Target: a bacterial regulatory protein of the Fis family, from Acinetobacter.

Target sequence: MNVILTETDLDIALQAGDSYHEILDHVTYLLFEKALVKARGSKSKAAKILKINRGTLNVILKRVEAKKEARNATSN

Starting nanobody (VHH) sequence: QVQLVESGGGLVQAGGSLRLSCAASGSISRIIKPGWYRQAPGKQREVVATSKYFGSTNYADSVKGRFTISRDNDKNTVDLQMNNLKPEDTADYYCRALILLRSGETGDYWGQGTQVTVSS

The predicted pose of the binder on its target:
Amino acid sequence: MNVILTETDLDIALQAGDSYHEILDHVTYLLFEKALVKARGSKSKAAKILKINRGTLNVILKRVEAKKEARNATSN
Amino acid sequence: QVQLVESGGGLVQAGGSLRLSCAASGSISRIIKPGWYRQAPGKQREVVATSKYFGSTNYADSVKGRFTISRDNDKNTVDLQMNNLKPEDTADYYCRALILLRSGETGDYWGQGTQVTVSS
């Protein structure tokens, strides 16, 4: 099952009552996952790819990973 | 049209577990906001669990930590895992979902319900 973010998914998220922060955290999680894949798991390389410092990456990643575990993604 | 059909109900002893499943069929593009509701005899229907699209799930205080809602977009199913069941969980359980149809229209649908009985 793949999770693909489309304009329809954003429309649906708003219709479902997702908050601004809930939508942004989901998008941020997906973005950081992509960067970590490109970096082969290296946080230092991922931070360079994202053009943020590593400390910022760690704080954001910790926050969005905690929220992700509290909400299970759909299976398609 | 869309049809929601619940399954997995039955009789279980207190402390046990059940997994309810809701299968959605029809011209479905997206399940927008699925939920589970319950109604005990002589009581009003109450929300048990709902799920936003990206964000958090919401649970009734009485089931937090014991029940988990989940969804499978490939199979168009919405499940409710019920652990550490108590006699007060005895009720008819109903699936509800706001659904985006392939036509682009949205609709709010209810299942027929499945009975859960928790014996002490």

All structures and binding outcomes described here were predicted computationally, and none was measured experimentally.

## Trial 1: K52S/T106L

K52S in CDR2 and T106L in CDR3 were introduced into the starting design, which had no reliably modelled binding mode. The variant ranked better and became the parent. Binder S52 lay against target E22, and binder L106 against target Q15. Removing a long side chain may have let CDR2 approach the target while leucine added packing, but their contributions were not separated.

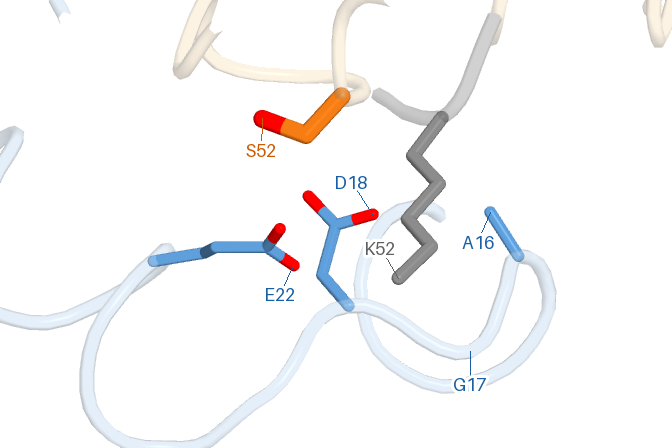
K52S with target A16, G17, D18 and E22, showing the old side chain in gray, the new one in orange and target residues in blue. Throughout, dashed lines are the polar contacts of just the one model drawn; some don't hold up in repeat predictions, and the text doesn't count them.

## Trial 2: S56I

S56I replaced a CDR2 serine that rested against target E22. Predicted affinity increased, and the mutation was carried forward. I56 reached target D25, H26 and K67 as well as E22, suggesting that a larger aliphatic group covered their nonpolar portions better. The backbone of binder F54 gained a hydrogen bond to target K68, although F54 lost contact with target I23. Hydrogen bonds from binder K33 and N58 to the target also disappeared.

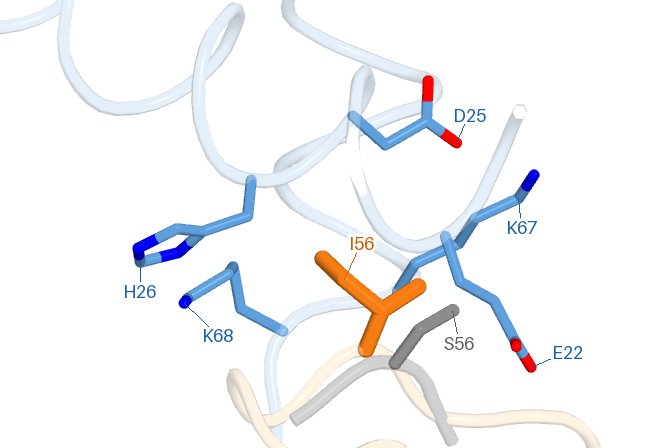
S56I with target E22, D25, H26, K67 and K68.

## Trial 3: F54L

F54L removed a CDR2 ring that contacted target L5, D9, A13 and H26. The variant ranked far worse than the parent and was discarded. It could not be placed reliably on the target. Leucine is also hydrophobic, so this patch probably depended on the breadth or flat shape of phenylalanine.

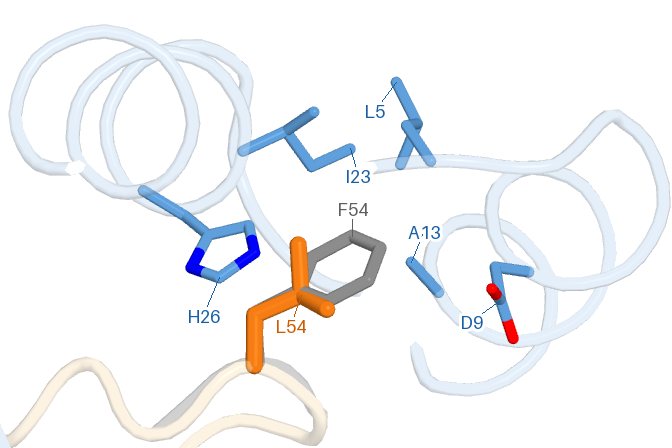
F54L overlaid on the parent's pose, with target L5, D9, A13, I23 and H26.

## Trial 4: I56V

I56V shortened the side chain lying against target E22, D25, H26 and K67. The mutation was predicted to be tolerated, with little change in rank, and the parent kept I56. Valine retained these contacts except D25, which apparently sufficed. Binder F54 regained target I23 but lost its backbone hydrogen bond to K68, and binder S70 formed a hydrogen bond to target N72.

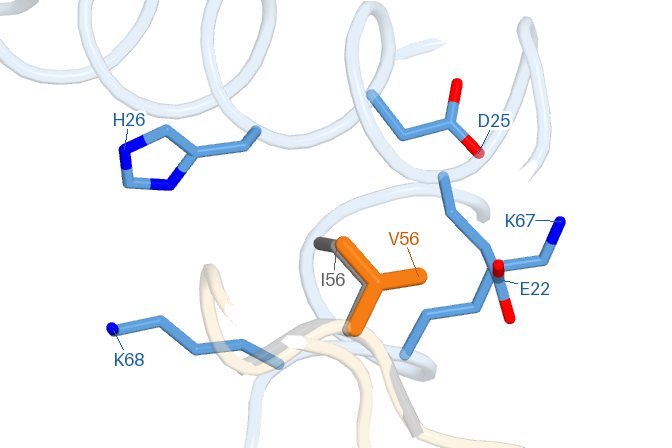
I56V with target E22, D25, H26, K67 and K68.

## Trial 5: S52G/F54V

S52G/F54V altered the serine beside target E22 and the ring against target L5, D9, A13 and H26. Predicted affinity decreased sharply, so the parent stood. No dependable complex was obtained. Valine may have been too small for the patch and glycine may have loosened the loop, but this trial could not distinguish the effects.

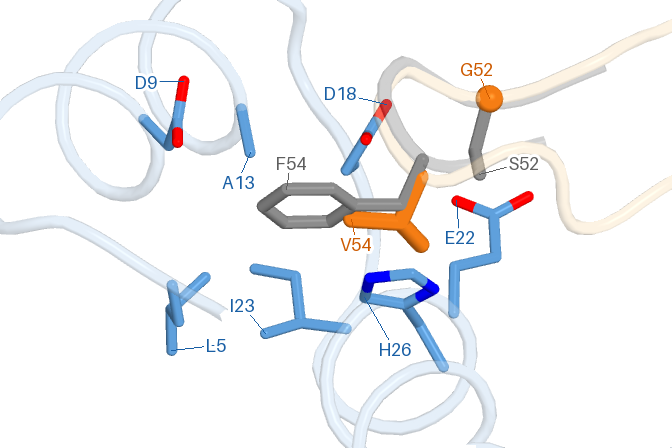
S52G/F54V overlaid on the parent's pose, with target residues including L5, D9, A13, E22 and H26.

## Trial 6: S52G

S52G alone removed the side chain adjoining target E22. It was predicted to be severely damaging and was not kept. G52 only grazed target D18 and no longer met E22. Lost packing and greater backbone flexibility were both plausible causes, and this mutation could by itself have accounted for the result of trial 5.

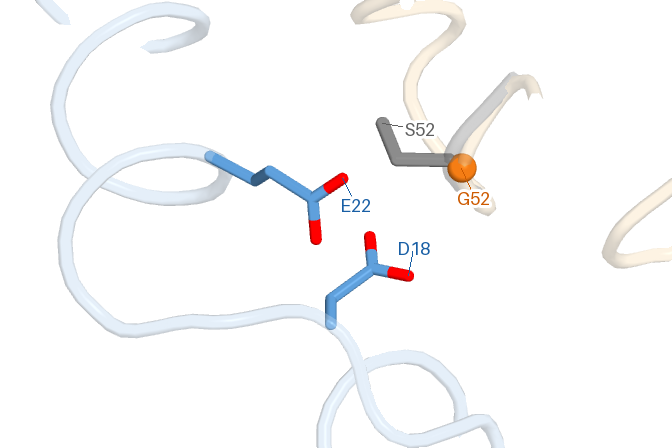
S52G with target D18 and E22.

## Trial 7: Y53F/F54L

Y53F/F54L changed adjacent aromatic residues in CDR2. Y53 had hydrogen-bonded to target D9, contacted D9, I12 and A13, and bonded through its backbone to D18, while F54 had covered target L5, D9, A13 and H26. The pair ranked far worse and was dropped. Its position on the target was uncertain. Because F54L alone had behaved similarly, the role of the tyrosine hydroxyl could not be judged here.

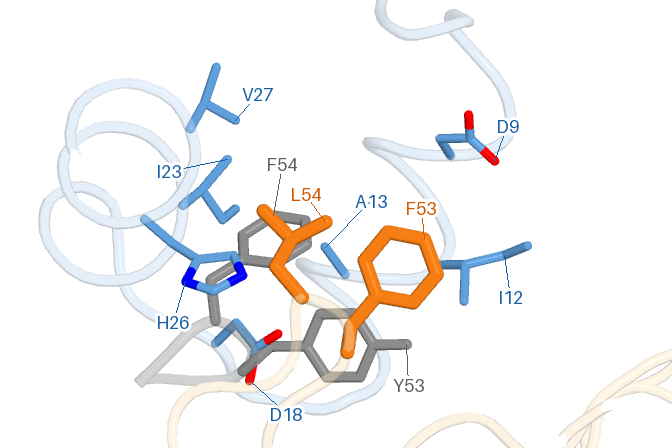
Y53F/F54L with target residues including D9, I12, A13, D18 and H26.

## Trial 8: S52Y/Y53R

S52Y/Y53R enlarged the residue next to target E22 and replaced the tyrosine on target D9, I12 and A13. A large decrease in predicted affinity left the parent in place. No convincing binding mode emerged. Tyrosine may have crowded position 52, and arginine, although opposite in charge to D9, may have been a poor substitute for ring packing.

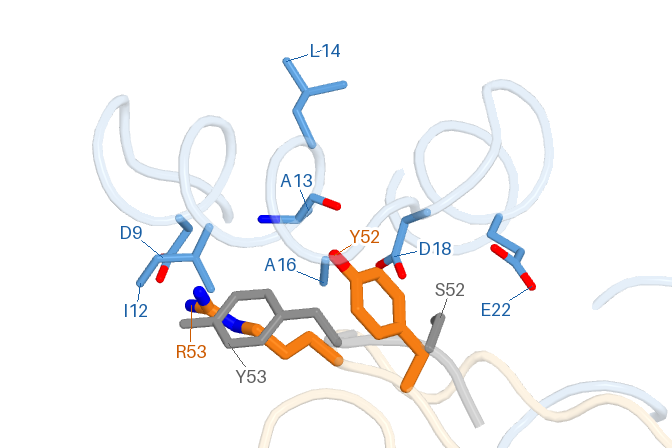
S52Y/Y53R overlaid on the parent's pose, with target residues including D9, I12, A13, D18 and E22.

## Trial 9: K33R

K33R exchanged a CDR1 lysine that formed a salt bridge with target D18. The mutation was predicted to be advantageous and entered the parent. R33 formed salt bridges with both D18 and E22 of the target. Its longer reach and broad guanidinium group probably let it span these carboxylates with no change in charge.

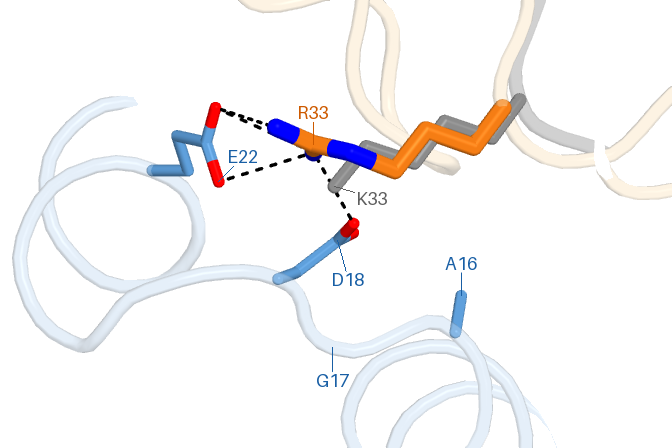
K33R with target A16, G17, D18 and E22.

## Trial 10: I56M

I56M substituted a longer, unbranched side chain for the isoleucine on target E22, D25, H26 and K67. Predicted affinity was essentially unchanged, and I56 was retained. Methionine preserved those contacts and also touched target K68, without evident benefit. Together with I56V, this suggested that nonpolar character mattered more here than exact shape.

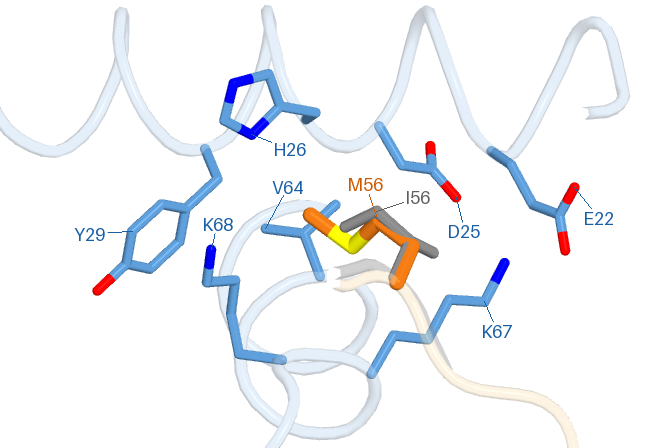
I56M with target residues including E22, D25, H26, K67 and K68.

## Trial 11: Y53F

Y53F deleted the hydroxyl of the tyrosine that hydrogen-bonded to target D9 and lay against I12 and A13. The variant ranked far worse and was set aside. It had no reliable docked arrangement. Since the ring remained, the hydrogen bond to D9 was probably an important anchor.

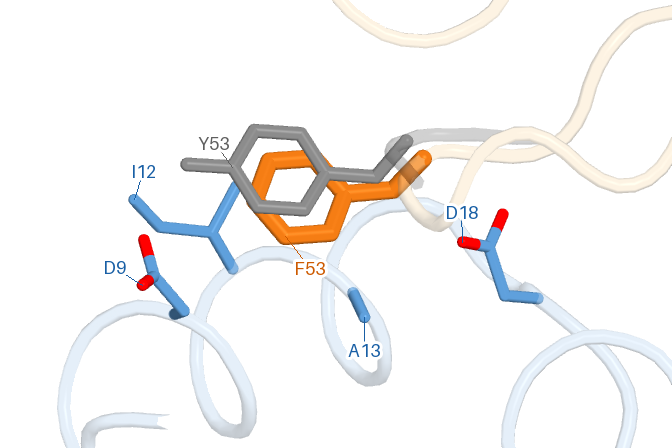
Y53F overlaid on the parent's pose, with target D9, I12, A13 and D18.

## Trial 12: S51K

S51K put a positive charge in place of a CDR2 serine hydrogen-bonded to target E69. Predicted affinity decreased steeply, and S51 stayed. Lysine made no persistent target contact, and binder G55, T57 and R71 also lost interactions with E69. New packing of binder R33, I56 and N58 against target G17, K68 and E22, respectively, did not compensate. The long side chain probably displaced E69 instead of pairing with it.

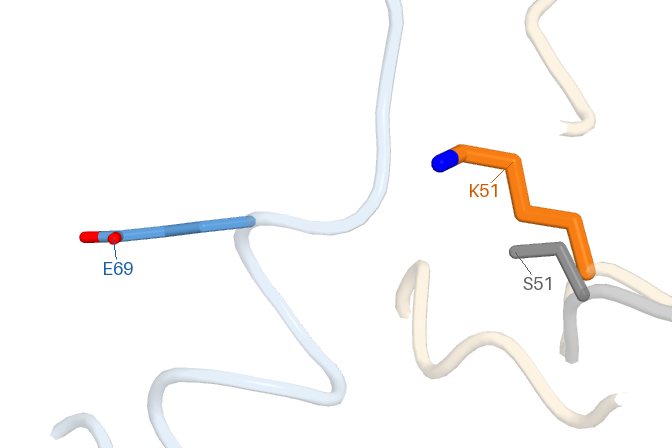
S51K with target E69.

## Trial 13: S51N/G55L

S51N/G55L enlarged CDR2 residues that both hydrogen-bonded to target E69, the glycine doing so backbone to backbone. The combination was predicted to be highly damaging and was not adopted. The complex could not be modelled with confidence. Disruption around E69 was a likely cause, though it could not be assigned to either mutation.

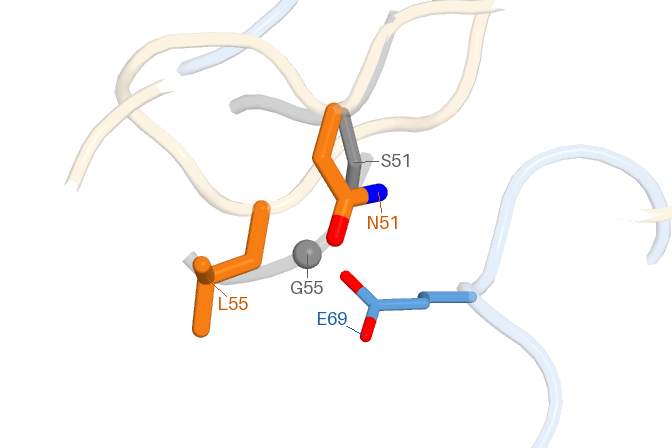
S51N/G55L overlaid on the parent's pose, with target E69.

## Trial 14: S52T/L98N

S52T/L98N added a methyl group beside target E22 and replaced the CDR3 leucine touching target A16. This variant ranked far worse than the parent, which was retained. No well-defined interface was predicted. Branching at position 52, a polar amide against alanine, or both may have been responsible.

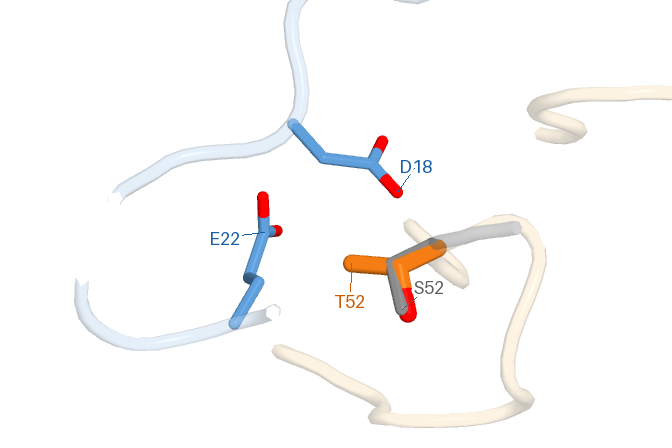
S52T overlaid on the parent's pose, with target D18 and E22.

## Trial 15: S52K/T57D

S52K/T57D restored the original lysine in place of the serine on target E22, and replaced a CDR2 threonine that hydrogen-bonded to the backbone of target K67 and touched E69. Predicted affinity decreased greatly, and neither mutation was kept. The binder's placement became uncertain. Lysine may have been too bulky, as suspected in the starting design, while aspartate may have repelled E69.

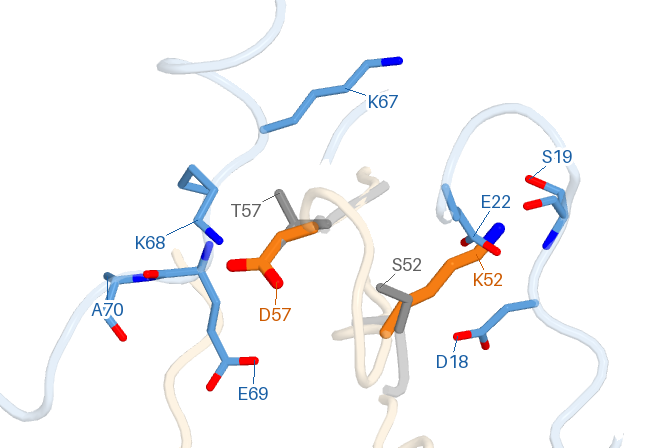
S52K/T57D overlaid on the parent's pose, with target residues including D18, E22, K67 and E69.

## Trial 16: L98E

L98E introduced a carboxylate where leucine had met target A16. It was predicted to be strongly damaging, leaving the parent unchanged. No trustworthy pose was found. Burying a charge against alanine would be costly, and the nearby acidic residues of the target may have added repulsion.

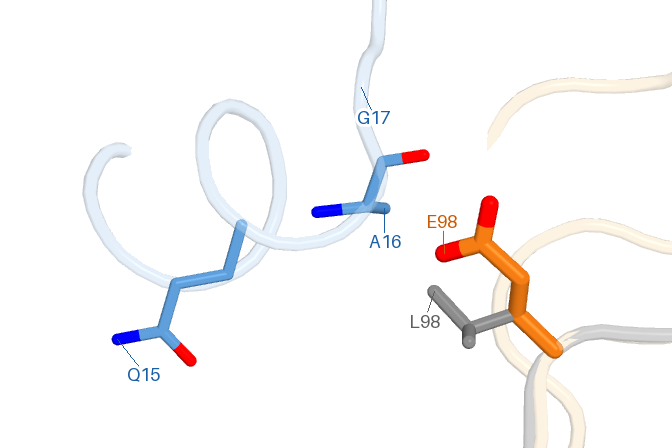
L98E overlaid on the parent's pose, with target Q15, A16 and G17.

## Trial 17: G55H/L98I

G55H/L98I replaced the glycine bonded to the backbone of target E69 and the leucine against target A16. The variant ranked better, and both mutations were kept. H55 preserved the backbone bond and added packing and a further hydrogen bond to E69, while I98 still contacted A16. The added E69 interactions offered a plausible explanation, although neither mutation was tested alone. Position 55 evidently did not require glycine.

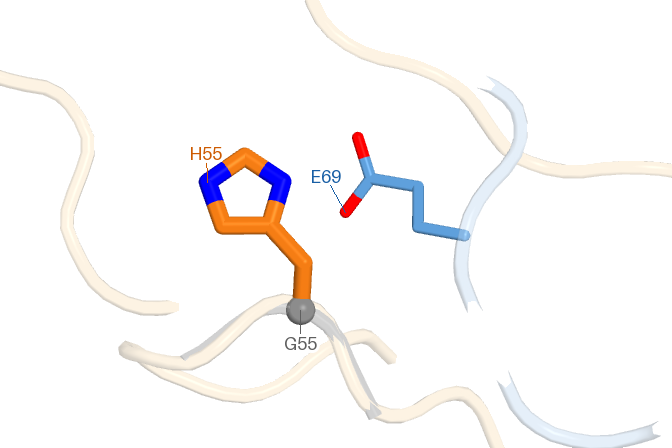
G55H with target E69.

## Final design and target preferences

The best design carried K33R/K52S/G55H/S56I/L98I/T106L. It ranked far better than the starting design and had a confidently predicted interface.

Final sequence: QVQLVESGGGLVQAGGSLRLSCAASGSISRIIRPGWYRQAPGKQREVVATSSYFHITNYADSVKGRFTISRDNDKNTVDLQMNNLKPEDTADYYCRAIILLRSGELGDYWGQGTQVTVSS

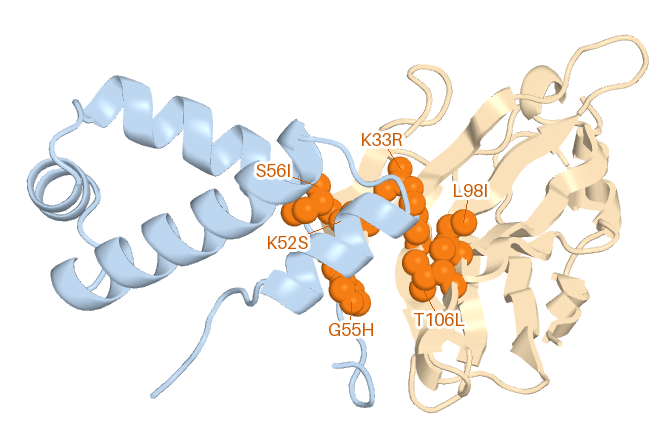
The final complex, with the target in pale blue, the binder in pale orange and side chains that differ from the start as orange spheres.

The predictions favored an interface built mainly on CDR2. Binder Y53 and F54 covered the target surface formed by L5, D9, I12, A13 and H26, and both the tyrosine hydroxyl and the phenylalanine ring appeared necessary. Serine was preferred at binder positions 51 and 52, facing target E69 and E22, whereas position 56 accepted isoleucine, valine or methionine. Binder H55, T57 and framework R71 engaged the target segment from K67 to E69, although their individual contributions were not isolated. Outside CDR2, the predictions favored arginine at position 33 to bridge target D18 and E22, and leucine or isoleucine at 98 against target A16. Binder L106 lay against target Q15 and A16, but had been introduced only as part of a pair.

The clearest changes to avoid were loss of the Y53 hydroxyl or the F54 ring, lysine at 51, glycine at 52 and glutamate at 98. Larger residues at 52 and aspartate at 57 also ranked poorly, though only in combination with other mutations. Despite the acidic residues across this site, positive charge was favored only where the side chain appeared able to reach a carboxylate without disturbing the fit of CDR2.